# Side-chain replacements in a minibinder against an archaeal N-alpha-acetyltransferase

The target was an N-alpha-acetyltransferase from Archaea.

Target sequence: MMCSQEYIRVNERYGFKIREFKPEDLERVIYINRVCLPENYTPRFFMEHYERWPKAFLVAEVDNEVVGYVMCRVELGWGYCRPGLVRKGHIISLAVLEGYRRRGIGRTLMEEALKALSKYYGASEVYLEVRVSNYPAISLYEKLGFSKKRVIKSYYLDGEDAYVMARPLPL

Starting minibinder: DEDKFSNKEFIDSIDTNLFQAKYYAEQAEEEGNSQDKKRYKKYAKNALERAIIFAKYLKIKASQ

Predicted starting complex, target first:
């Protein structure tokens, strides 16, 4: 019997797989977003990103259960990495359930999203916002070639500053 | 370089920013906390300003 799932990446050593988000995942992704992050979005917000940029909306599975996701979009705007107007990928949200961290899932989700942003959507750079206190996330992004480009004062609802971090694409 | 991007790409960028402006305006309307409401309104305003910028670029491009 043929499996109907198409996996982008399989990590046999750590037992996880990466694939595109499907509408059937929505409730699970909302749950992961709510338990992992203070920045929570409506179902309509998630579905808009699926409908417009499905190749860059990815989930991670362990034992056939979704345990993490990355959601992206592509924007036309002024470059952080080079002057002028460019296509920028924007990492909107990345989360991995606490019990599944330190297995490379977050890094792999990011790697595959970055590949998809350039391959399918022609993005020449990618950026994100991150809390200035989120040292583990900042360290991950630096290892993926992102660097700090600016500070947005009081960016988050609780008043915390954000770093804008960016890197050129392709990966 | 604005000349590298199609009219459709400018229109898509306008639509993306209008979606964001509407989304954050709705979040502001539902928010009871005055500081959180103010921040949502700022997010909505910033997205709307970006949409206006790209609409102006499209208009200038079309007039040449």
């Amino acid at each position: 019997m043929m499996c109907s799932q198409e996996y982008i990446r399989v990590n046999e050593r750590y037992g996880f797989k990466i694939r595109e988000f499907k509408p059937e995942d929505l409730e699970r992704v909302i749950y992961i977003n709510r338990v992992c992050l203070p920045e929570n979005y409506t179902p309509r917000f998630f579905m808009e990103h699926y409908e417009r940029w499905p190749k860059a909306f990815l989930v991670a599975e362990v034992d056939n259960e979704v345990v993490g996701y990355v959601m992206c979009r592509v924007e036309l705007g002024w470059g952080y990495c080079r002057p002028g107007l460019v296509r920028k990928g924007h990492i909107i949200s990345l989360a991995v359930l606490e019990g599944y961290r330190r297995r490379g899932i977050g890094r792999t989700l990011m790697e595959e999203a970055l590949k998809a942003l350039s391959k399918y959507y022609g993005a020449s750079e990618v950026y994100l916002e991150v809390r200035v206190s989120n040292y583990p996330a900042i360290s991950l992004y630096e290892k993926l070639g992102f660097s700090k480009k600016r500070v947005i004062k009081s960016y988050y609802l609780d008043g915390e500053d954000a770093y804008v971090m960016a890197r050129p694409l392709p990966l | 370089d604005e000349d590298k991007f199609s009219n459709k790409e400018f229109i898509d960028s306008i639509d993306t920013n209008l979606f964001q402006a509407k989304y954050y305006a709705e979040q502001a309307e539902e928010e009871g906390n005055s500081q959180d409401k103010k921040r949502y309104k700022k997010y909505a305003k910033n997205a709307l300003e970006r949409a206006i910028i790209f609409a102006k670029y499209l208009k200038i491009k079309a007039s040449q």

Every structure and binding outcome described here was computed, and none was measured.

## Round 1: N17->F

N17->F in the binder was expected to raise affinity for the target greatly. On the binder's first helix, N17 had made no steady contact. F17 lay against target E75, and binder S13 gained a hydrogen bond to the backbone of target L76. The ring probably covered the glutamate's methylene groups, which offer nonpolar surface despite the charged tip. This variant became the parent sequence.

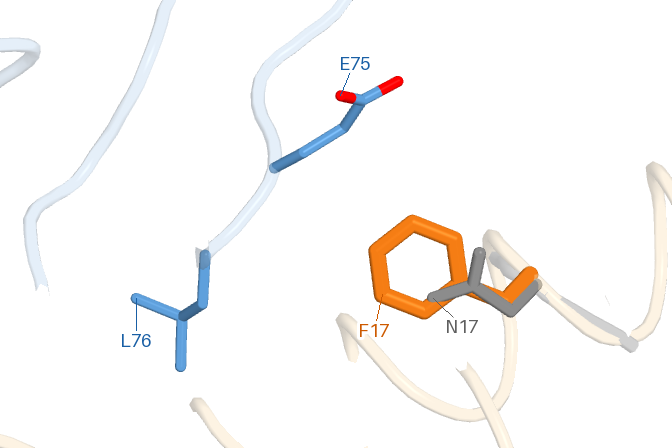
N17->F beside target E75 and L76, with the old side chain gray, the new one orange and target residues blue. The close-ups each come from a single predicted structure, whose polar contacts are dashed; the text counts only contacts that most of the models share.

## Round 2: F10->E

As a variant of the parent sequence, F10->E was predicted to be a far weaker binder. F10, on the first helix, had rested against target L76 and L85; with glutamate, the binder could not be placed reliably. Putting a charge against two leucines was the likely problem, and F10 stayed.

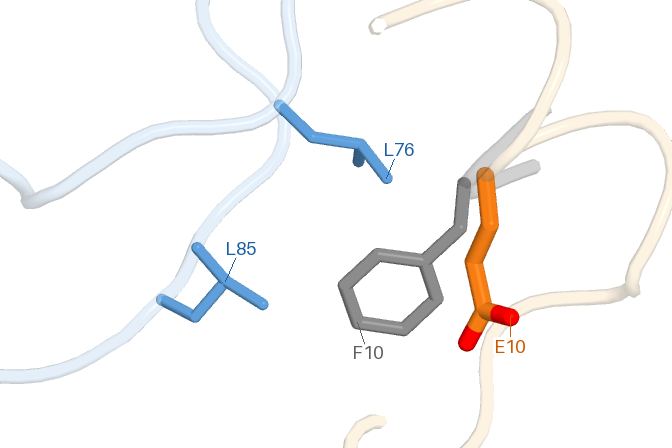
F10->E with target L76 and L85.

## Round 3: F17->R

With F17->R, the modelled binder appeared to bind much less tightly. Arginine hydrogen-bonded to the backbone of target L76 but gave up the packing on E75. Binder S13 and T16 also lost their packing on target L76 and W53, and binder Q20 its hydrogen bond to target R73. The new polar contact apparently could not compensate, so F17 remained.

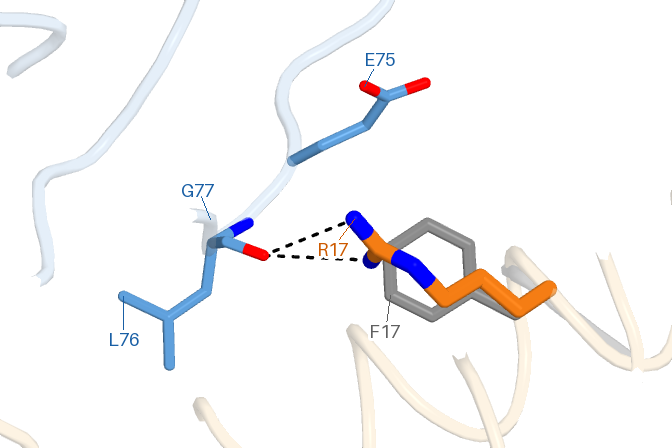
F17->R with target E75, L76 and G77.

## Round 4: F19->N

Had F19->N been adopted, the target would have been held more weakly, according to the prediction. The first-helix ring had leaned on F45 and E48 in a target helix, whereas asparagine only hydrogen-bonded to E48. Binder Y23 also lost its hydrogen bond to the backbone of target T42. This patch seemed to favor broad nonpolar coverage.

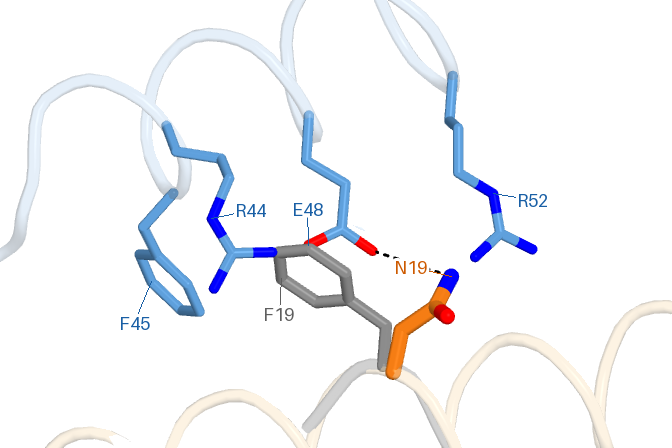
F19->N with target R44, F45, E48 and R52.

## Round 5: S13->M, F17->V and R39->K

Together, S13->M, F17->V and R39->K were expected to lower affinity sharply, and were dropped. No dependable binding arrangement emerged. In the parent sequence, S13 had bonded to the backbone of target L76, F17 had covered target E75, and second-helix R39 had gripped the target loop around L157. Losing the serine hydroxyl or the ring could have mattered, but the effects were inseparable.

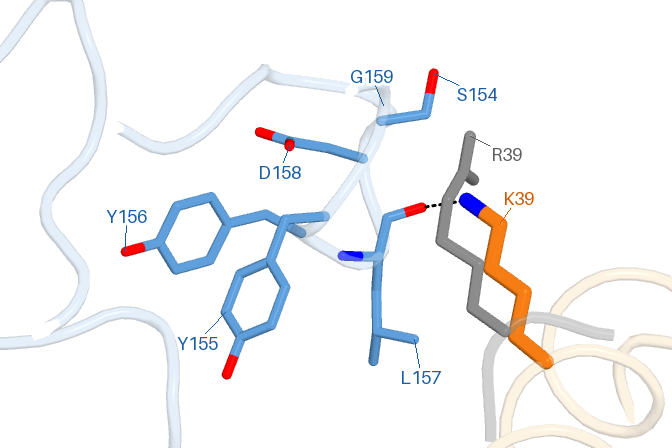
R39->K with the target loop from S154 to G159.

## Round 6: D15->Y, F19->M and R39->L

The variant with D15->Y, F19->M and R39->L was a weaker binder in the prediction and was set aside. Y15 packed against target R52, which D15 had only grazed. However, M19 kept target E48 while losing F45, and L39 kept target L157 while losing arginine's hydrogen bonds to the loop backbone. Uncovering F45 echoed round 4, although no replacement was isolated.

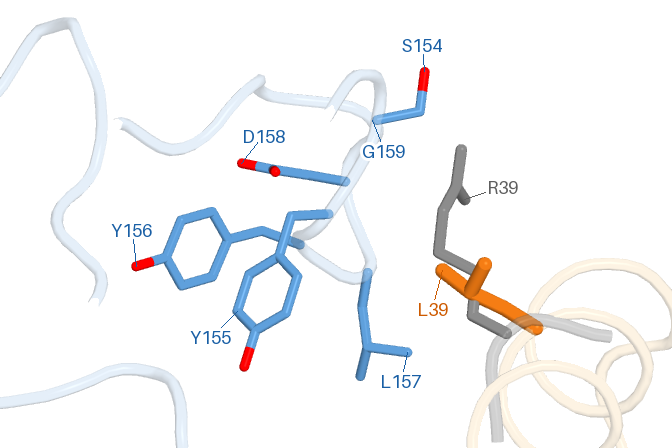
R39->L with target residues S154 through G159.

## Round 7: R39->I

With R39->I, the modelled binder appeared to bind about as tightly as before. Isoleucine still touched target L157 but could not make arginine's hydrogen bonds to the backbone of S154, Y156 and L157. Binder Y43 also stopped packing on that leucine. Those bonds seemed to add little net benefit, perhaps because water could satisfy the same groups. The parent sequence kept R39.

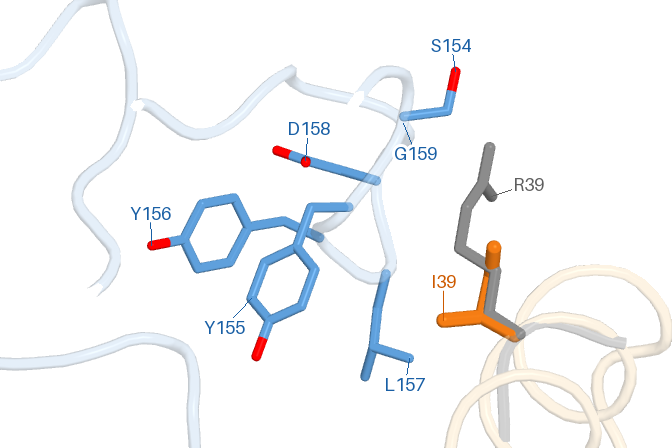
R39->I beside the target's S154 to G159 loop.

## Round 8: F54->L

With F54->L in place, the target was predicted to be held more tightly. On the second helix, F54 had contacted target L76 and L85, while leucine reached only L76. Binder Y43 gained a hydrogen bond to the backbone of target L157, and binder T16 took over from Q20 in packing on target R73. The smaller side chain may have let the helices settle better, though its own contacts did not explain the gain. L54 was carried forward.

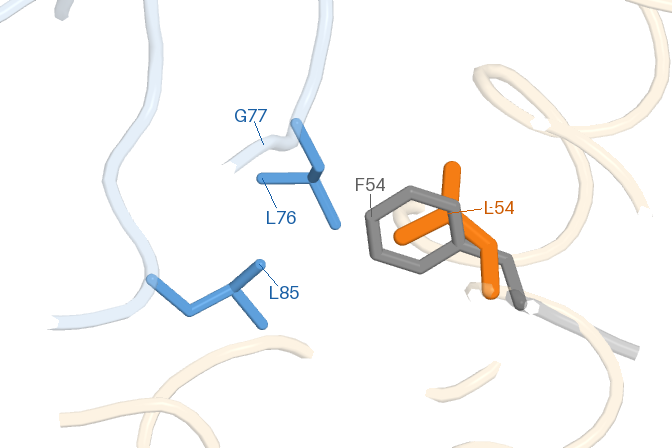
F54->L with target L76, G77 and L85.

## Round 9: Q20->L

Q20->L was expected to leave affinity essentially intact. This first-helix position traded a hydrogen bond to target R73 for packing against F45 and R73. Meanwhile, binder T16 and Y43 lost the contacts gained in round 8. Gains and losses plausibly cancelled, and the parent sequence was unchanged.

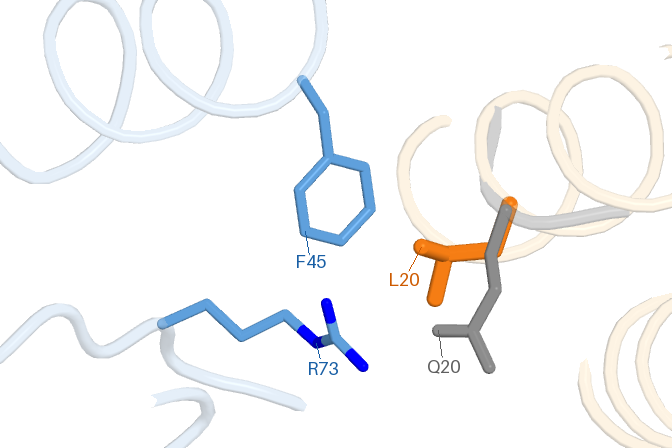
Q20->L with target F45 and R73.

## Round 10: E2->F, D12->A and S13->V

The combination of E2->F, D12->A and S13->V was computed to be a far weaker binder and was discarded. It gave no trustworthy placement on the target. Binder E2 had lacked a steady contact, D12 had bonded to target R52 through its own backbone, and S13 had nestled against target L76. As in round 5, serine gave way to a larger nonpolar residue, which made S13 a suspect without proving the case.

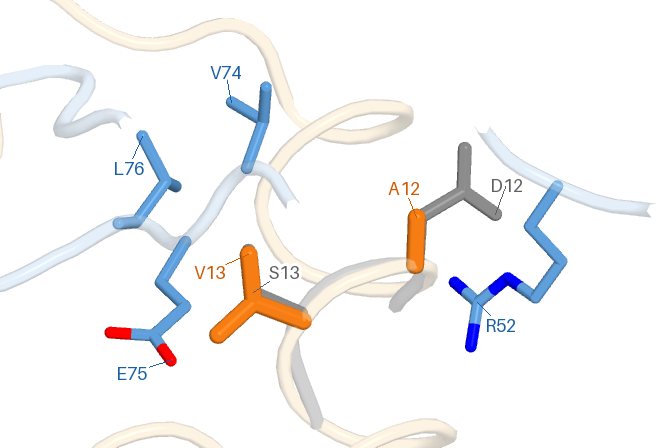
S13->V and D12->A, laid onto the earlier design's pose, with target R52, V74, E75 and L76.

## Round 11: F10->Y, T16->F and F17->Y

With F10->Y, T16->F and F17->Y, the binder appeared to bind less tightly in the model. Both tyrosines preserved the old packing, Y17 added a hydrogen bond to the backbone of target L76, and F16 spread across target E48, H49, R52, W53 and R73. Yet binder D12, S13 and Q20 lost their hydrogen bonds, as did position 16. The extra bulk may have displaced the first helix. None of these replacements was kept.

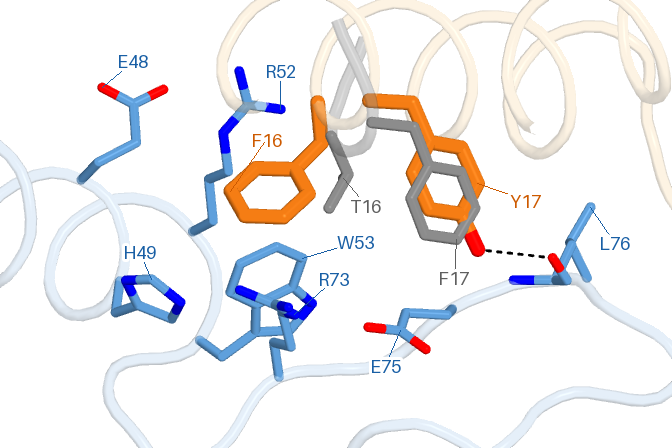
T16->F and F17->Y with target E48, H49, R52, W53, R73, E75 and L76.

## Round 12: T16->Q

Had T16->Q been adopted, the predicted hold on the target would have been about equally tight. Threonine had hydrogen-bonded to target R52 and touched W53 and R73. Glutamine lay against R52 and W53 and bonded to the backbone of V74 instead. One polar anchor seemingly substituted for another, and T16 stayed.

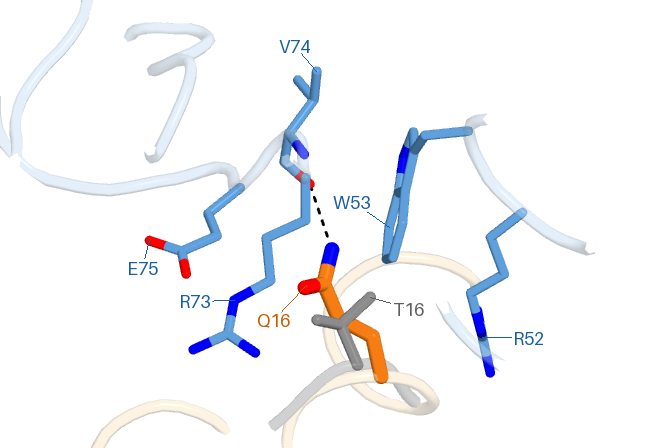
T16->Q with target R52, W53, R73, V74 and E75.

## Round 13: D15->E

D15->E was expected to leave affinity about where it was. Both acids merely brushed target R52 from the first helix, and no other contact changed. The extra methylene apparently reached nothing useful, so the parent sequence retained D15.

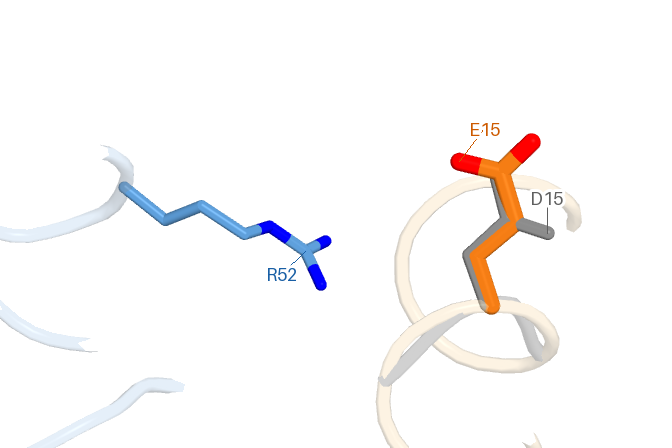
D15->E with target R52.

## Round 14: F17->R

As a variant of the parent sequence now carrying L54, F17->R was predicted to be a much weaker binder. This time arginine kept the packing on target E75 and formed a salt bridge with it. However, binder R50 lost its own bridge to E75, and binder Q20 its hydrogen bond to target R73. The new charge may simply have displaced an existing partner. F17 was retained.

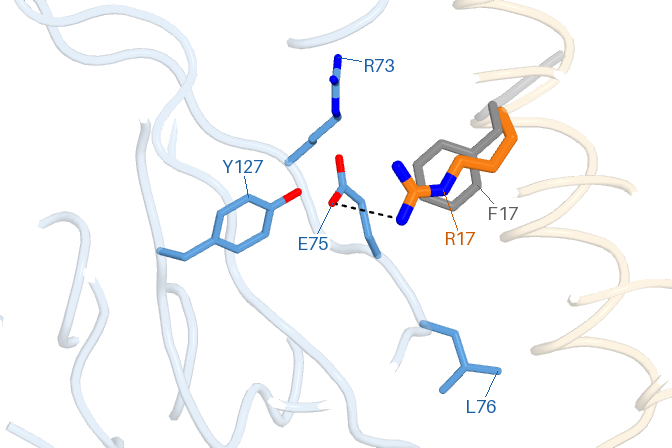
F17->R with target R73, E75, L76 and Y127.

## Round 15: E2->L, Q20->L and D36->Y

With E2->L, Q20->L and D36->Y, the modelled binder appeared to bind more tightly. L2, in the N-terminal loop, only grazed target L85, while L20 again swapped a hydrogen bond for packing on target F45 and R73. On the second helix, Y36 settled against target L157, which aspartate had hardly reached. Since Q20->L alone had been neutral, Y36 was a plausible contributor, but it was never tested separately. All three entered the parent sequence.

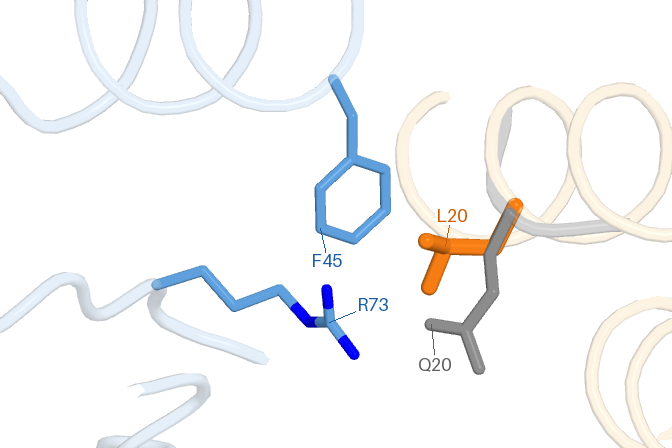
Q20->L beside target F45 and R73.

## Round 16: K4->R, F17->Y and Y43->D

Had K4->R, F17->Y and Y43->D been adopted, the computed hold on the target would have been weaker. R4 bonded to the backbone of target L85 but, like lysine, left a positive charge near R82. Y17 still covered target E75, although binder R50 lost its salt bridge there. On the second helix, D43 surrendered tyrosine's packing on target Y155 and L157 and its hydrogen bond to the Y155 backbone. That loss was a likely, though unisolated, cause.

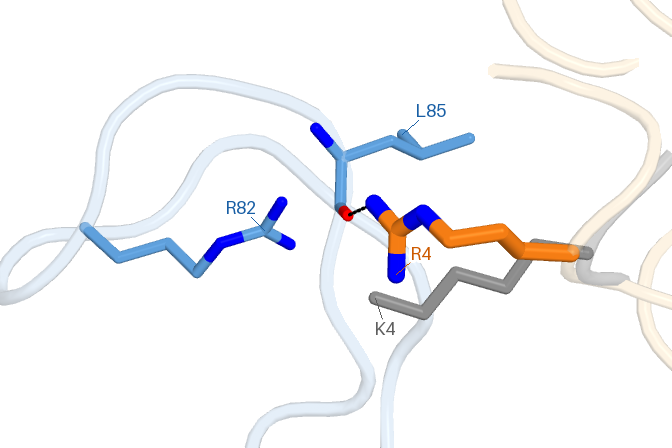
K4->R with target R82 and L85.

## The resulting design and the target's preferences

The best design came from round 15 and carried E2->L, N17->F, Q20->L, D36->Y and F54->L. It was predicted to bind far better than the start, with a confidently modelled interface.

Final sequence: DLDKFSNKEFIDSIDTFLFLAKYYAEQAEEEGNSQYKKRYKKYAKNALERAIILAKYLKIKASQ

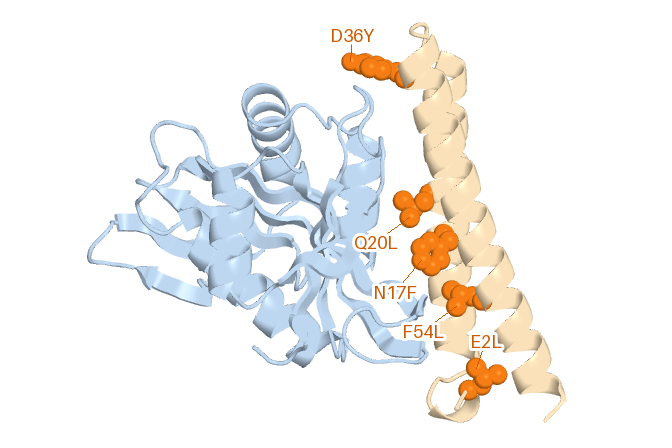
The final complex, with the target pale blue, the binder pale orange and side chains differing from the start as orange spheres.

The predictions most clearly favored phenylalanine at three binder positions: 10 against target L76 and L85, 17 against E75, and 19 against F45 and E48. At binder position 54, leucine beat phenylalanine. The best model also surrounded target L157 with binder Y36, Y40 and Y43, and kept small, polar S13 bonded to the target's L76 backbone, though the evidence for these was less direct.

Other binder positions were predicted to be tolerant, accepting aspartate or glutamate at 15, threonine or glutamine at 16, glutamine or leucine at 20, and arginine or isoleucine at 39.

The predictions disfavored glutamate at 10, arginine at 17 and asparagine at 17 or 19. Combined replacements also cautioned against larger nonpolar residues at 13, a ring at 16, valine or tyrosine at 17, and aspartate at 43. Where a new hydrogen bond or salt bridge came at the cost of the ring at 17 or 19, predicted binding fell.